# Refining a Three-Helix Minibinder Against a Bifidobacterium ROK Family Protein

Target, a ROK family protein from Bifidobacterium (possibly one domain of it): LEPNASFIYLSTDVGIGGAVVRGGHVEIGDHGFGGELGHVSVELRGPVCRCGRRGCLETYAGRRAMVESAGIASGSAAARRESINELIERWRDGDVKAAAVVDKAIEAMVSAIASAINICDVDTVMLGGVWSQFGPEIASHMQGMMRRQVLGYPEVRAKVLMADVTSKPALIGSAAIGLRRFIDNPMRFVSTD

Starting binder, a 63-residue minibinder: PDLRRLRQLALDQIVASDYTERDVALLFEGVMRVVGRHMGNDEATGEQLFAEAMAEFERLRNA

This is the structural model for those sequences.
Amino acid sequence: LEPNASFIYLSTDVGIGGAVVRGGHVEIGDHGFGGELGHVSVELRGPVCRCGRRGCLETYAGRRAMVESAGIASGSAAARRESINELIERWRDGDVKAAAVVDKAIEAMVSAIASAINICDVDTVMLGGVWSQFGPEIASHMQGMMRRQVLGYPEVRAKVLMADVTSKPALIGSAAIGLRRFIDNPMRFVSTD
Amino acid sequence: PDLRRLRQLALDQIVASDYTERDVALLFEGVMRVVGRHMGNDEATGEQLFAEAMAEFERLRNA
């Protein structure tokens, strides 16, 4: 990792976590909400999000959202890390409903990522979370889908990579997300977790 | 306490360092302990909290 590297980190876990790193500096924002790409709306009339908006990326591409949309589980069961395994298995087997859910999640990811690139003027994106389990080509597939959606194409080309969990970008991205969750609600981590 | 400033300082430290995954986990632990000690202390600055978190981190890493 170059000390002054720029990238967007975007991870699907229960929901969507994000971080923007510019010139080696994590941009946390004036109120701590820098990089909250899970709450970029990709569908004006989409599902109601728990944040109060409609159509947030998270409502399409979070683990809970995908698992619930596929009819596999709901509530706390859908939030469990293992819940995505059934979706992936059905998706690999060609289940029509699973395919539709995953396709929509990918479309939502592409839309939100392209928007983030255009706003932040950072063309490198590191994907984390469940996306590595969908196969080695998922990042390049998303990259191909968005190519003309990036301003400045063809001179500016999105680069979408699966984050290696041992790499510096993954470490920085996951730390940014984790520290925000802890600092926003520290009593949750002190009393029970 | 100024938790946003603490977060930024911790992230800047991670970026500037050669920390391993274990080091980052220990820094999180240090941050958690310091935040716990300062719950209700509106005068604690992010810089103060970070200095304390680094001290905790070093103790944990050297233990």
């Amino acid at each position: 990792l170059e000390p002054n590297a720029s990238f967007i980190y975007l991870s699907t876990d229960v929901g969507i976590g994000g971080a923007v790193v510019r010139g080696g500096h994590v941009e946390i924002g004036d109120h701590g909400f820098g990089g909250e790409l899970g709450h970029v709306s990709v569908e004006l009339r989409g599902p109601v999000c728990r944040c109060g908006r409609r159509g947030c990326l998270e409502t399409y591409a979070g683990r809970r959202a995908m698992v619930e949309s596929a009819g596999i589980a709901s509530g706390s069961a859908a939030a469990r890390r293992e819940s995505i395994n059934e979706l992936i298995e059905r998706w690999r087997d060609g289940d029509v409903k699973a395919a539709a859910v995953v396709d929509k999640a990918i479309e939502a990811m592409v839309s939100a990522i392209a928007s983030a690139i255009n706003i932040c003027d950072v063309d490198t994106v590191m994907l984390g979370g469940v996306w590595s389990q969908f196969g080695p080509e998922i990042a390049s597939h998303m990259q191909g889908m968005m190519r003309r959606q990036v301003l400045g194409y063809p001179e500016v080309r999105a680069k979408v990579l699966m984050a290696d969990v041992t790499s510096k970008p993954a470490l920085i991205g996951s730390a940014a997300i984790g520290l925000r969750r802890f600092i926003d609600n520290p009593m949750r981590f002190v009393s029970t977790d | 306490p100024d938790l946003r400033r603490l977060r930024q300082l911790a992230l800047d430290q991670i970026v500037a360092s050669d920390y391993t995954e274990r080091d980052v986990a220990l820094l999180f632990e240090g941050v958690m302990r310091v935040v716990g000690r300062h719950m209700g202390n509106d005068e604690a600055t992010g810089e103060q909290l970070f200095a304390e978190a680094m001290a905790e981190f070093e103790r944990l890493r050297n233990a």

The structures here are computed models, and every verdict on binding is likewise a computed prediction, not a measurement. Whether any of these designs binds in reality is unknown.

The site has two parts: a target loop running from Gly24 to Gly32, and target helices between Lys168 and Val190, which offer a greasy surface that includes Ile172, Leu179, Phe182 and Ile183. The binder's helix 1 lies across both. Its Leu3 meets Ile183, Arg4 and Arg7 reach the loop, the Gln8 side chain hydrogen-bonds to the backbone of Val26, and Leu11 nestles among Val26, Ala175, Ala176 and Leu179. Helix 2 adds Phe28, Val31, Met32 and Val35, mostly around Leu179 and Phe182. Each step below tests edits on the working design, the best found so far.

## Step 1: leucine 3 to phenylalanine, isoleucine 14 to alanine

Once leucine 3 to phenylalanine and isoleucine 14 to alanine were made, the interaction with the target was predicted to be plainly undermined, so the starting design was kept. Phe3 still met the target's Ile183, and Ala14 kept its backbone hydrogen bond to Lys168. Binder Arg4 even gained a salt bridge with Asp184. Yet Arg7 lost its hydrogen bond to Gly32, Leu11 lost Leu179, and Val15 lost its backbone bond to Lys168. Perhaps these losses outweighed the gains.

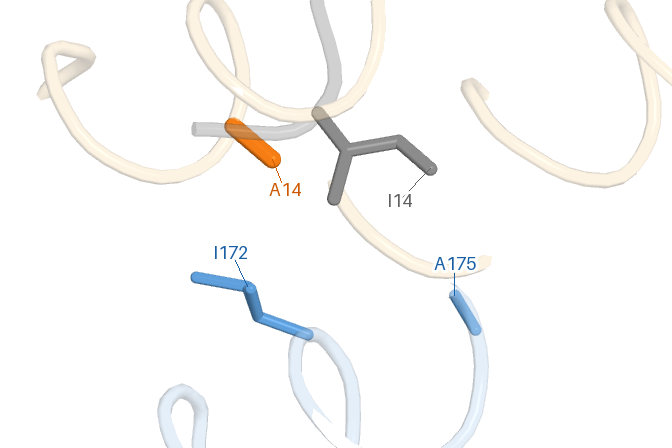
Isoleucine 14 to alanine, with the old side chain gray, the new one orange, and the target's Ile172 and Ala175 blue. Each close-up shows one of several predicted models, with close polar atoms joined by dashes; the text follows the consensus of the predictions, so the two can differ.

## Step 2: valine 31 to leucine, glutamate 58 to histidine

Our model suggested that valine 31 to leucine with glutamate 58 to histidine greatly enhanced recognition of the target. Both edits were carried forward. Val31 had rested on the target's Phe182; Leu31 made only light contact with Leu179 and Phe182. Residue 58, in helix 3, had no steady contact before or after. Binder Arg4 gained a hydrogen bond to the backbone of Asp30. These contacts do not account for so large a gain, nor do they show which edit mattered.

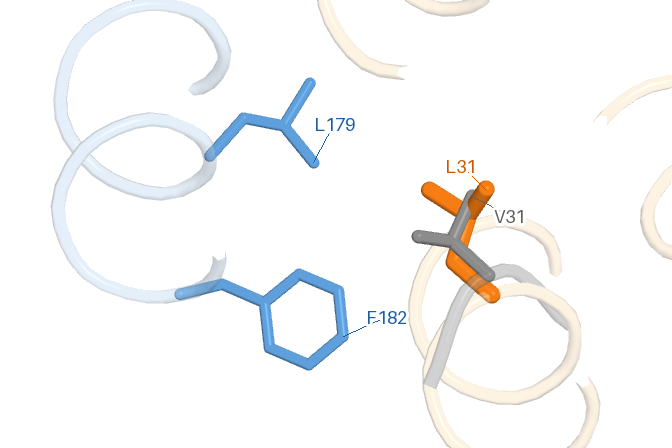
Valine 31 to leucine, shown with the target's Leu179 and Phe182.

## Step 3: glutamine 8 to isoleucine, phenylalanine 28 to methionine

Judged against the working design, glutamine 8 to isoleucine and phenylalanine 28 to methionine conferred plainly diminished predicted binding, and the working design stood. Gln8 had touched the target's His25 and Ile28 and hydrogen-bonded to the backbone of Val26; Ile8 kept only Ile28. Met28 held on to Leu179 but lost Gly178. A likely factor is that isoleucine's side chain cannot form the hydrogen bond that glutamine made.

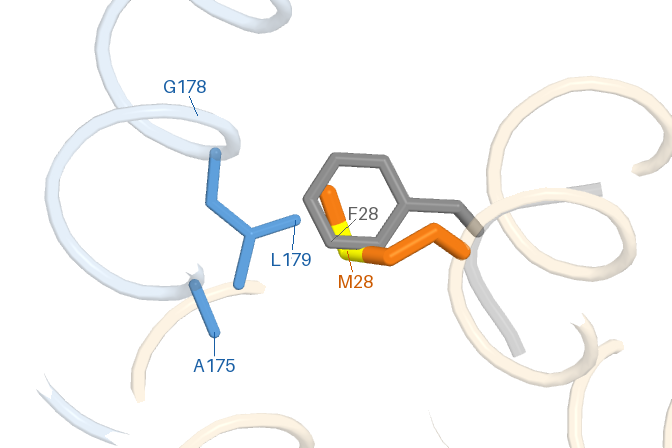
Phenylalanine 28 to methionine, shown with the target's Ala175, Gly178 and Leu179.

## Step 4: arginine 4 to histidine, valine 15 to leucine

Assuming the binder acquired arginine 4 to histidine and valine 15 to leucine, the complex was predicted to be far less stable. Neither edit was kept. Arg4 had hydrogen-bonded to the backbone of the target's Asp30 and His31; His4 bonded to that of Gly29 instead. Leu15 touched more of the target than Val15 had, adding Val21 and His25, but neighboring Ile14 lost its backbone bond to Lys168. The contacts do not single out a cause.

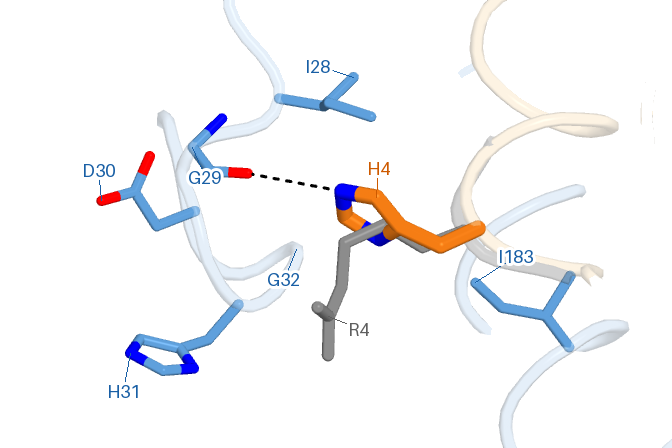
Arginine 4 to histidine, shown with the target's Ile28, Gly29, Asp30, His31, Gly32 and Ile183.

## Step 5: valine 15 to glutamine, leucine 31 to phenylalanine

Once valine 15 to glutamine and leucine 31 to phenylalanine were made, the interaction was predicted to be severely undermined, and the working design was unchanged. Gln15 kept Val15's contacts with the target's Gly24 and Ile172 and added a hydrogen bond to the backbone of Pro3. Phe31 touched Leu179 and Phe182 as lightly as Leu31 had. One plausible cost is placing a polar side chain against greasy Ile172.

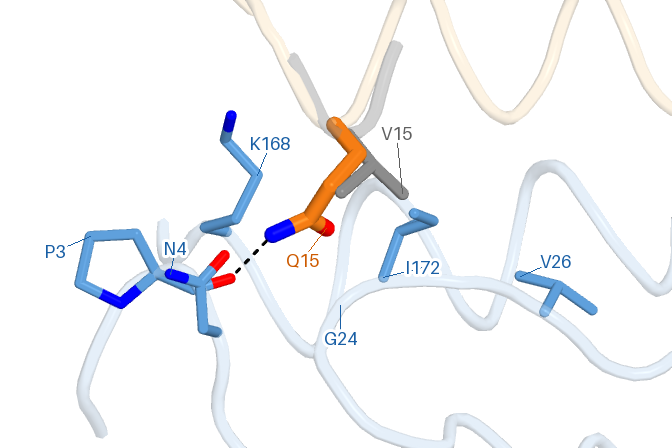
Valine 15 to glutamine, shown with the target's Pro3, Asn4, Gly24, Val26, Lys168 and Ile172.

## Step 6: valine 15 to isoleucine, phenylalanine 28 to glutamate, valine 35 to aspartate

Our model suggested that valine 15 to isoleucine, phenylalanine 28 to glutamate and valine 35 to aspartate together strongly hindered recognition of the target. All three were set aside. Ile15 reproduced Val15's contacts. Glu28 kept the target's Leu179 but not Gly178, while Asp35 stayed against Phe182 and gained a salt bridge with Arg188. The likely penalty was putting two negative charges beside greasy Leu179 and Phe182, a cost that one salt bridge may not repay.

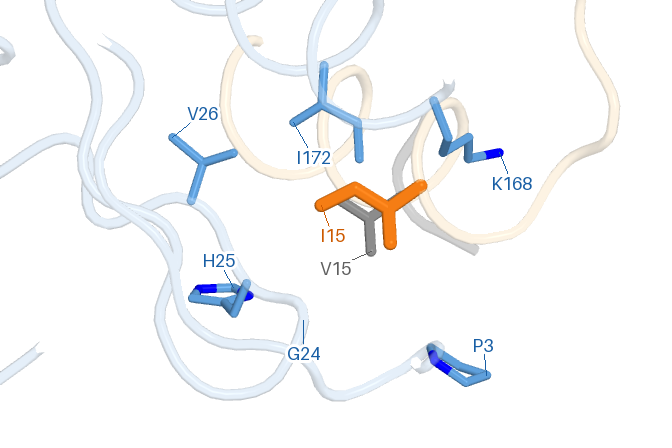
Valine 15 to isoleucine, shown with the target's Pro3, Gly24, His25, Val26, Lys168 and Ile172.

## Step 7: arginine 4 to tyrosine, arginine 7 to alanine, glutamine 8 to arginine

Judged against the working design, arginine 4 to tyrosine, arginine 7 to alanine and glutamine 8 to arginine conferred much diminished predicted binding, so none was adopted. Tyr4 kept a hydrogen bond to the backbone of the target's His31 and reached Gly32 and Ile183. Arg7 had lain against Ile28, Leu179, Arg180 and Ile183, whereas Ala7 only grazed some of these. Arg8 lost the bond to Val26. Alanine was probably too small to fill the space at position 7.

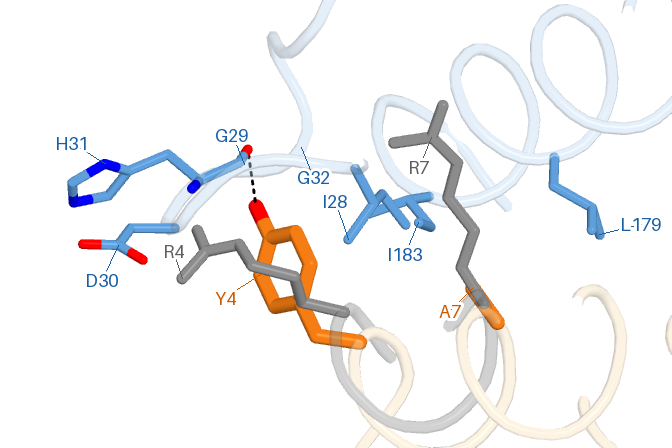
Arginine 4 to tyrosine and arginine 7 to alanine, shown with the target's Ile28, Gly29, Asp30, His31, Gly32, Leu179 and Ile183.

## Step 8: arginine 4 to lysine, aspartate 12 to tyrosine, tyrosine 19 to methionine

Assuming the binder acquired arginine 4 to lysine, aspartate 12 to tyrosine and tyrosine 19 to methionine, the complex was predicted to be far less stable, and the working design remained in place. Before the edits, Arg4 gripped the target's loop, Asp12 hydrogen-bonded to His25, and Tyr19 lightly touched Leu171. Afterward the model gave no dependable placement of the binder, so new contacts cannot be read, nor blame assigned.

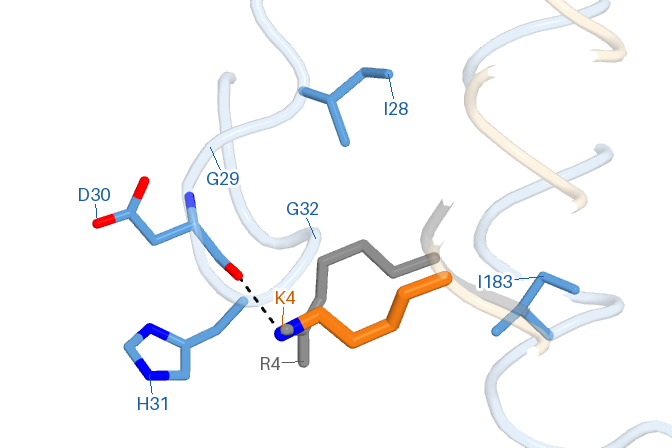
Arginine 4 to lysine, shown with the target's Ile28, Gly29, Asp30, His31, Gly32 and Ile183.

## Step 9: leucine 3 to tyrosine, leucine 11 to arginine, isoleucine 14 to threonine

Once leucine 3 to tyrosine, leucine 11 to arginine and isoleucine 14 to threonine were made, the interaction was predicted to be severely undermined. None was carried forward. Leu3 had met the target's Ile183, Leu11 had sat among Val26, Ala175, Ala176 and Leu179, and Ile14 had bonded through its backbone to Lys168. No reliable arrangement was predicted afterward. A charged arginine would suit Leu11's greasy surroundings poorly, which may have contributed.

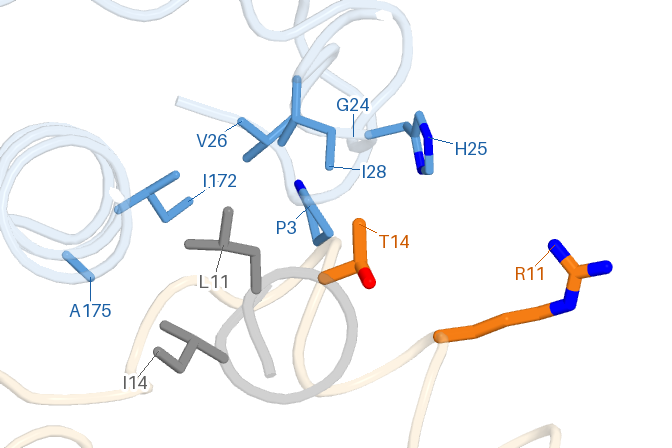
Leucine 11 to arginine and isoleucine 14 to threonine, laid onto the earlier design's pose, with the target's Pro3, Gly24, His25, Val26, Ile28, Ile172 and Ala175.

## Step 10: valine 15 to alanine, threonine 20 to glutamate

Our model suggested that valine 15 to alanine and threonine 20 to glutamate did not appreciably affect recognition of the target, and the working design was retained. Ala15 gave up contact with the target's Gly24 and Ile172 but kept the backbone bond to Lys168. Glu20, like Thr20, only skimmed Leu171. Gln8 lost its bond to Val26. Perhaps the small, nonpolar alanine was tolerated because it brought no polar group to Ile172.

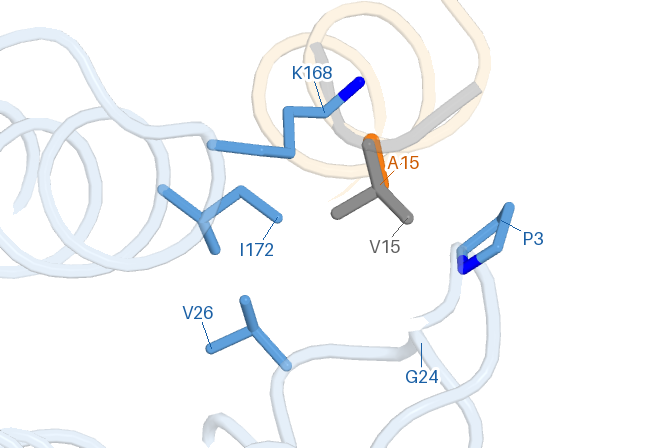
Valine 15 to alanine, shown with the target's Pro3, Gly24, Val26, Lys168 and Ile172.

## Step 11: proline 1 to methionine, arginine 4 to isoleucine

Judged against the working design, proline 1 to methionine and arginine 4 to isoleucine conferred plainly improved predicted binding, and both were carried forward. Residue 1 had no steady contact with the target either way. Ile4 rested on His31 alone, giving up Arg4's contacts with Ile28 and Asp30 and its hydrogen bonds to the loop backbone. Fewer contacts do not explain a gain, and the two edits were not separated.

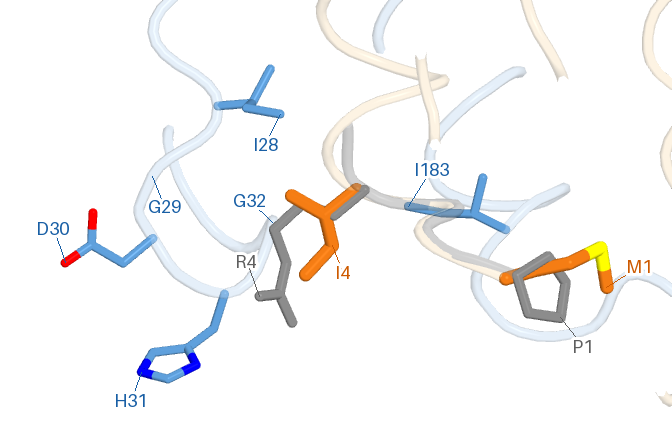
Proline 1 to methionine and arginine 4 to isoleucine, shown with the target's Ile28, Gly29, Asp30, His31, Gly32 and Ile183.

## Step 12: isoleucine 4 to arginine, arginine 7 to glutamate, alanine 44 to valine

Assuming the binder acquired isoleucine 4 to arginine, arginine 7 to glutamate and alanine 44 to valine, the complex was predicted to be plainly more stable. All three joined the working design. The restored Arg4 touched the target's His31 and Gly32 and formed a salt bridge with Asp184. Glu7 kept Ile28 and Ile183 while leaving Leu179 and Arg180. Residue 44 had no steady contact. Charge offers a plausible reason: Arg4 now faced an acid, and a positive residue no longer sat beside Arg180.

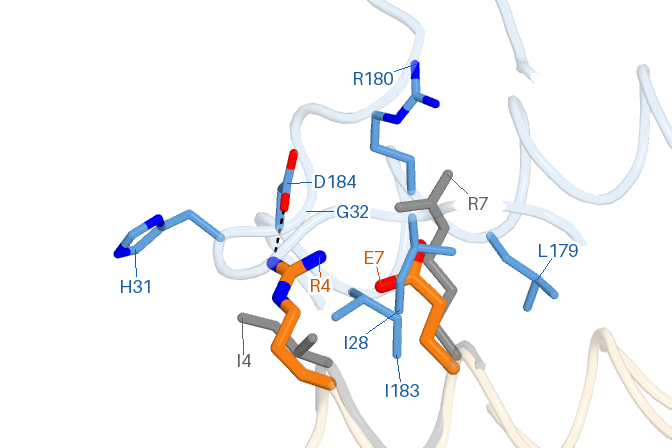
Isoleucine 4 to arginine and arginine 7 to glutamate, shown with the target's Ile28, His31, Gly32, Leu179, Arg180, Ile183 and Asp184.

## Step 13: arginine 4 to tyrosine, glutamate 7 to tyrosine, leucine 11 to valine

Once arginine 4 to tyrosine, glutamate 7 to tyrosine and leucine 11 to valine were made, the interaction was predicted to be severely undermined, and the edits were dropped. Both tyrosines touched more target residues than their predecessors, but the salt bridge to Asp184 was gone. Val11 kept Val26 and lost Ala175, Ala176 and Leu179. Gln8 and Asp12 also lost their hydrogen bonds. The shorter valine probably left the greasy pocket less well filled.

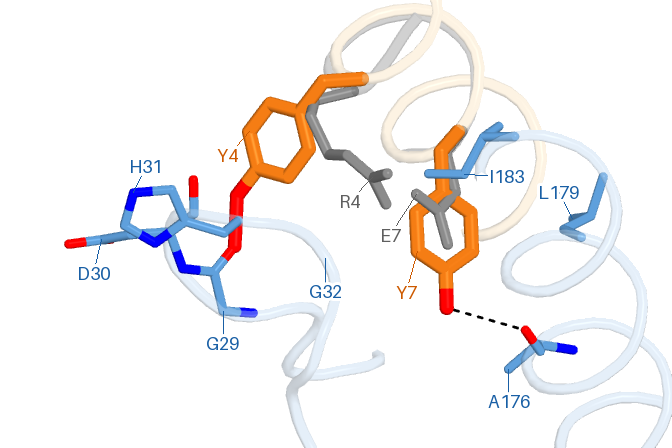
Arginine 4 to tyrosine and glutamate 7 to tyrosine, shown with the target's Gly29, Asp30, His31, Gly32, Ala176, Leu179 and Ile183.

## Step 14: glutamine 13 to glutamate, methionine 32 to lysine

Our model suggested that glutamine 13 to glutamate and methionine 32 to lysine left recognition of the target about the same, so the working design was not replaced. Residue 13 had no steady contact in either form. Lys32 still lay against the target's Phe182 and Phe189, as Met32 had. Lysine's long carbon chain may have stood in for methionine there.

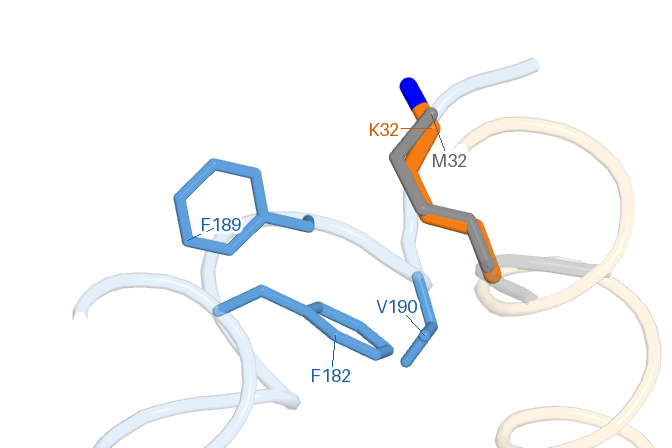
Methionine 32 to lysine, shown with the target's Phe182, Phe189 and Val190.

## Step 15: leucine 6 to phenylalanine, glutamine 8 to threonine

Judged against the working design, leucine 6 to phenylalanine and glutamine 8 to threonine conferred plainly diminished predicted binding, and neither was kept. Leu6 had only brushed the target's Ile183, and Phe6 lost even that. Thr8 lost His25 and the bond to Val26, keeping slight contact with Ile28. Threonine is probably too short to do glutamine's job.

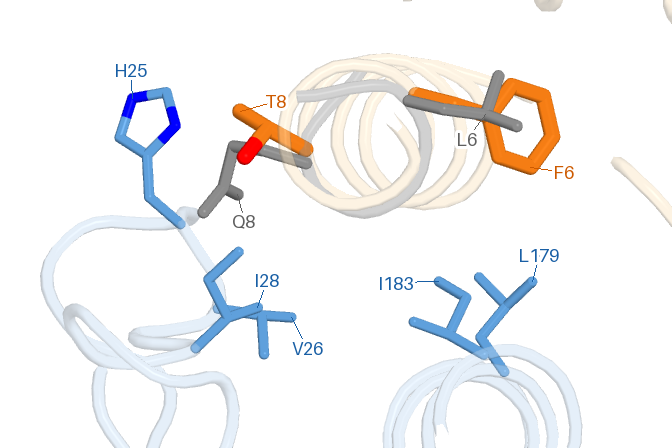
Leucine 6 to phenylalanine and glutamine 8 to threonine, shown with the target's His25, Val26, Ile28, Leu179 and Ile183.

## Step 16: leucine 3 to arginine, glutamate 7 to proline

Assuming the binder acquired leucine 3 to arginine and glutamate 7 to proline, the complex was predicted to be far less stable, and the working design held. Leu3 had met the target's Ile183, and Glu7 had touched Ile28 and Ile183. No trustworthy arrangement was predicted afterward. Proline tends to disrupt helices, and position 7 lies within helix 1, so this is a likely contributor.

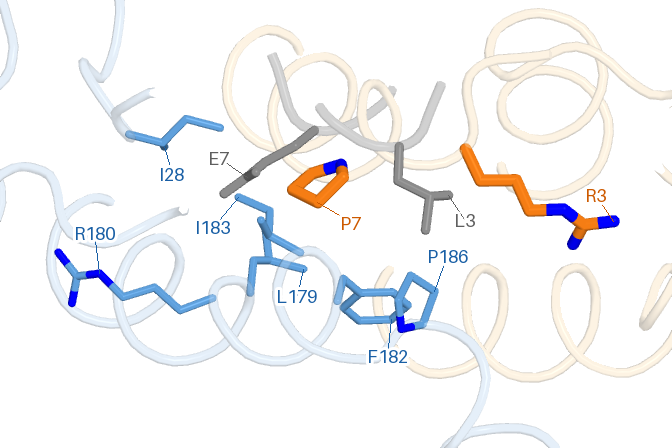
Leucine 3 to arginine and glutamate 7 to proline, shown with the target's Ile28, Leu179, Arg180, Phe182, Ile183 and Pro186.

## The final design

The best design is the one reached at step 12, predicted to bind far better than the start. It differs by methionine 1, glutamate 7, leucine 31, valine 44 and histidine 58; position 4 is arginine again.

Final binder: MDLRRLEQLALDQIVASDYTERDVALLFEGLMRVVGRHMGNDEVTGEQLFAEAMAEFHRLRNA

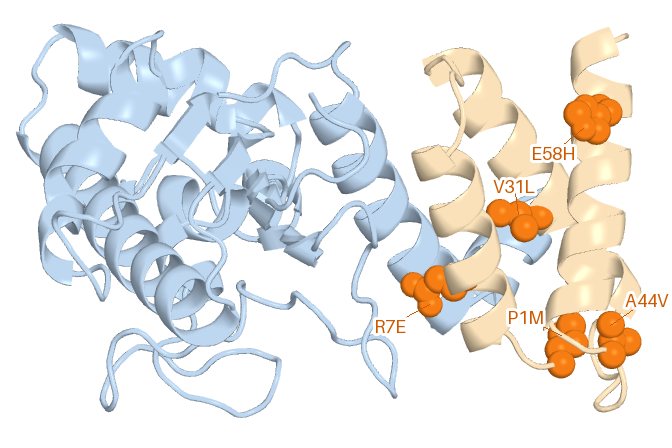
The whole final complex, with the target pale blue, the binder pale orange, and the side chains that differ from the start shown as orange spheres.

## What this target wants from a binder

The predictions favor a helix 1 that carries most of the interface. Positions 3 and 11 appear to want leucine, against the target's Ile183 and the Val26, Ala175, Ala176 and Leu179 pocket; every replacement tried there sat in a losing set. Position 8 favors glutamine, which can reach the Val26 backbone. Position 7 did best as glutamate, while alanine, tyrosine and proline all came in losing sets. Position 4 is subtler: arginine can pair with Asp184, yet isoleucine also appeared in an improving set.

Position 15 suits a modest nonpolar residue. Valine served well and alanine seemed tolerable, but glutamine, leucine and isoleucine all arrived in losing sets. In helix 2, keep phenylalanine 28 and valine 35 near Leu179 and Phe182, with leucine at 31; position 32 seems to accept methionine or lysine.

What to avoid, on these predictions, is charge in the greasy patches, proline within helix 1, and side chains too short to keep their contacts. Most edits were tested together, so these are leanings rather than rules. The gains that came with changes at positions 1, 44 and 58, which lack steady contacts, remain unexplained.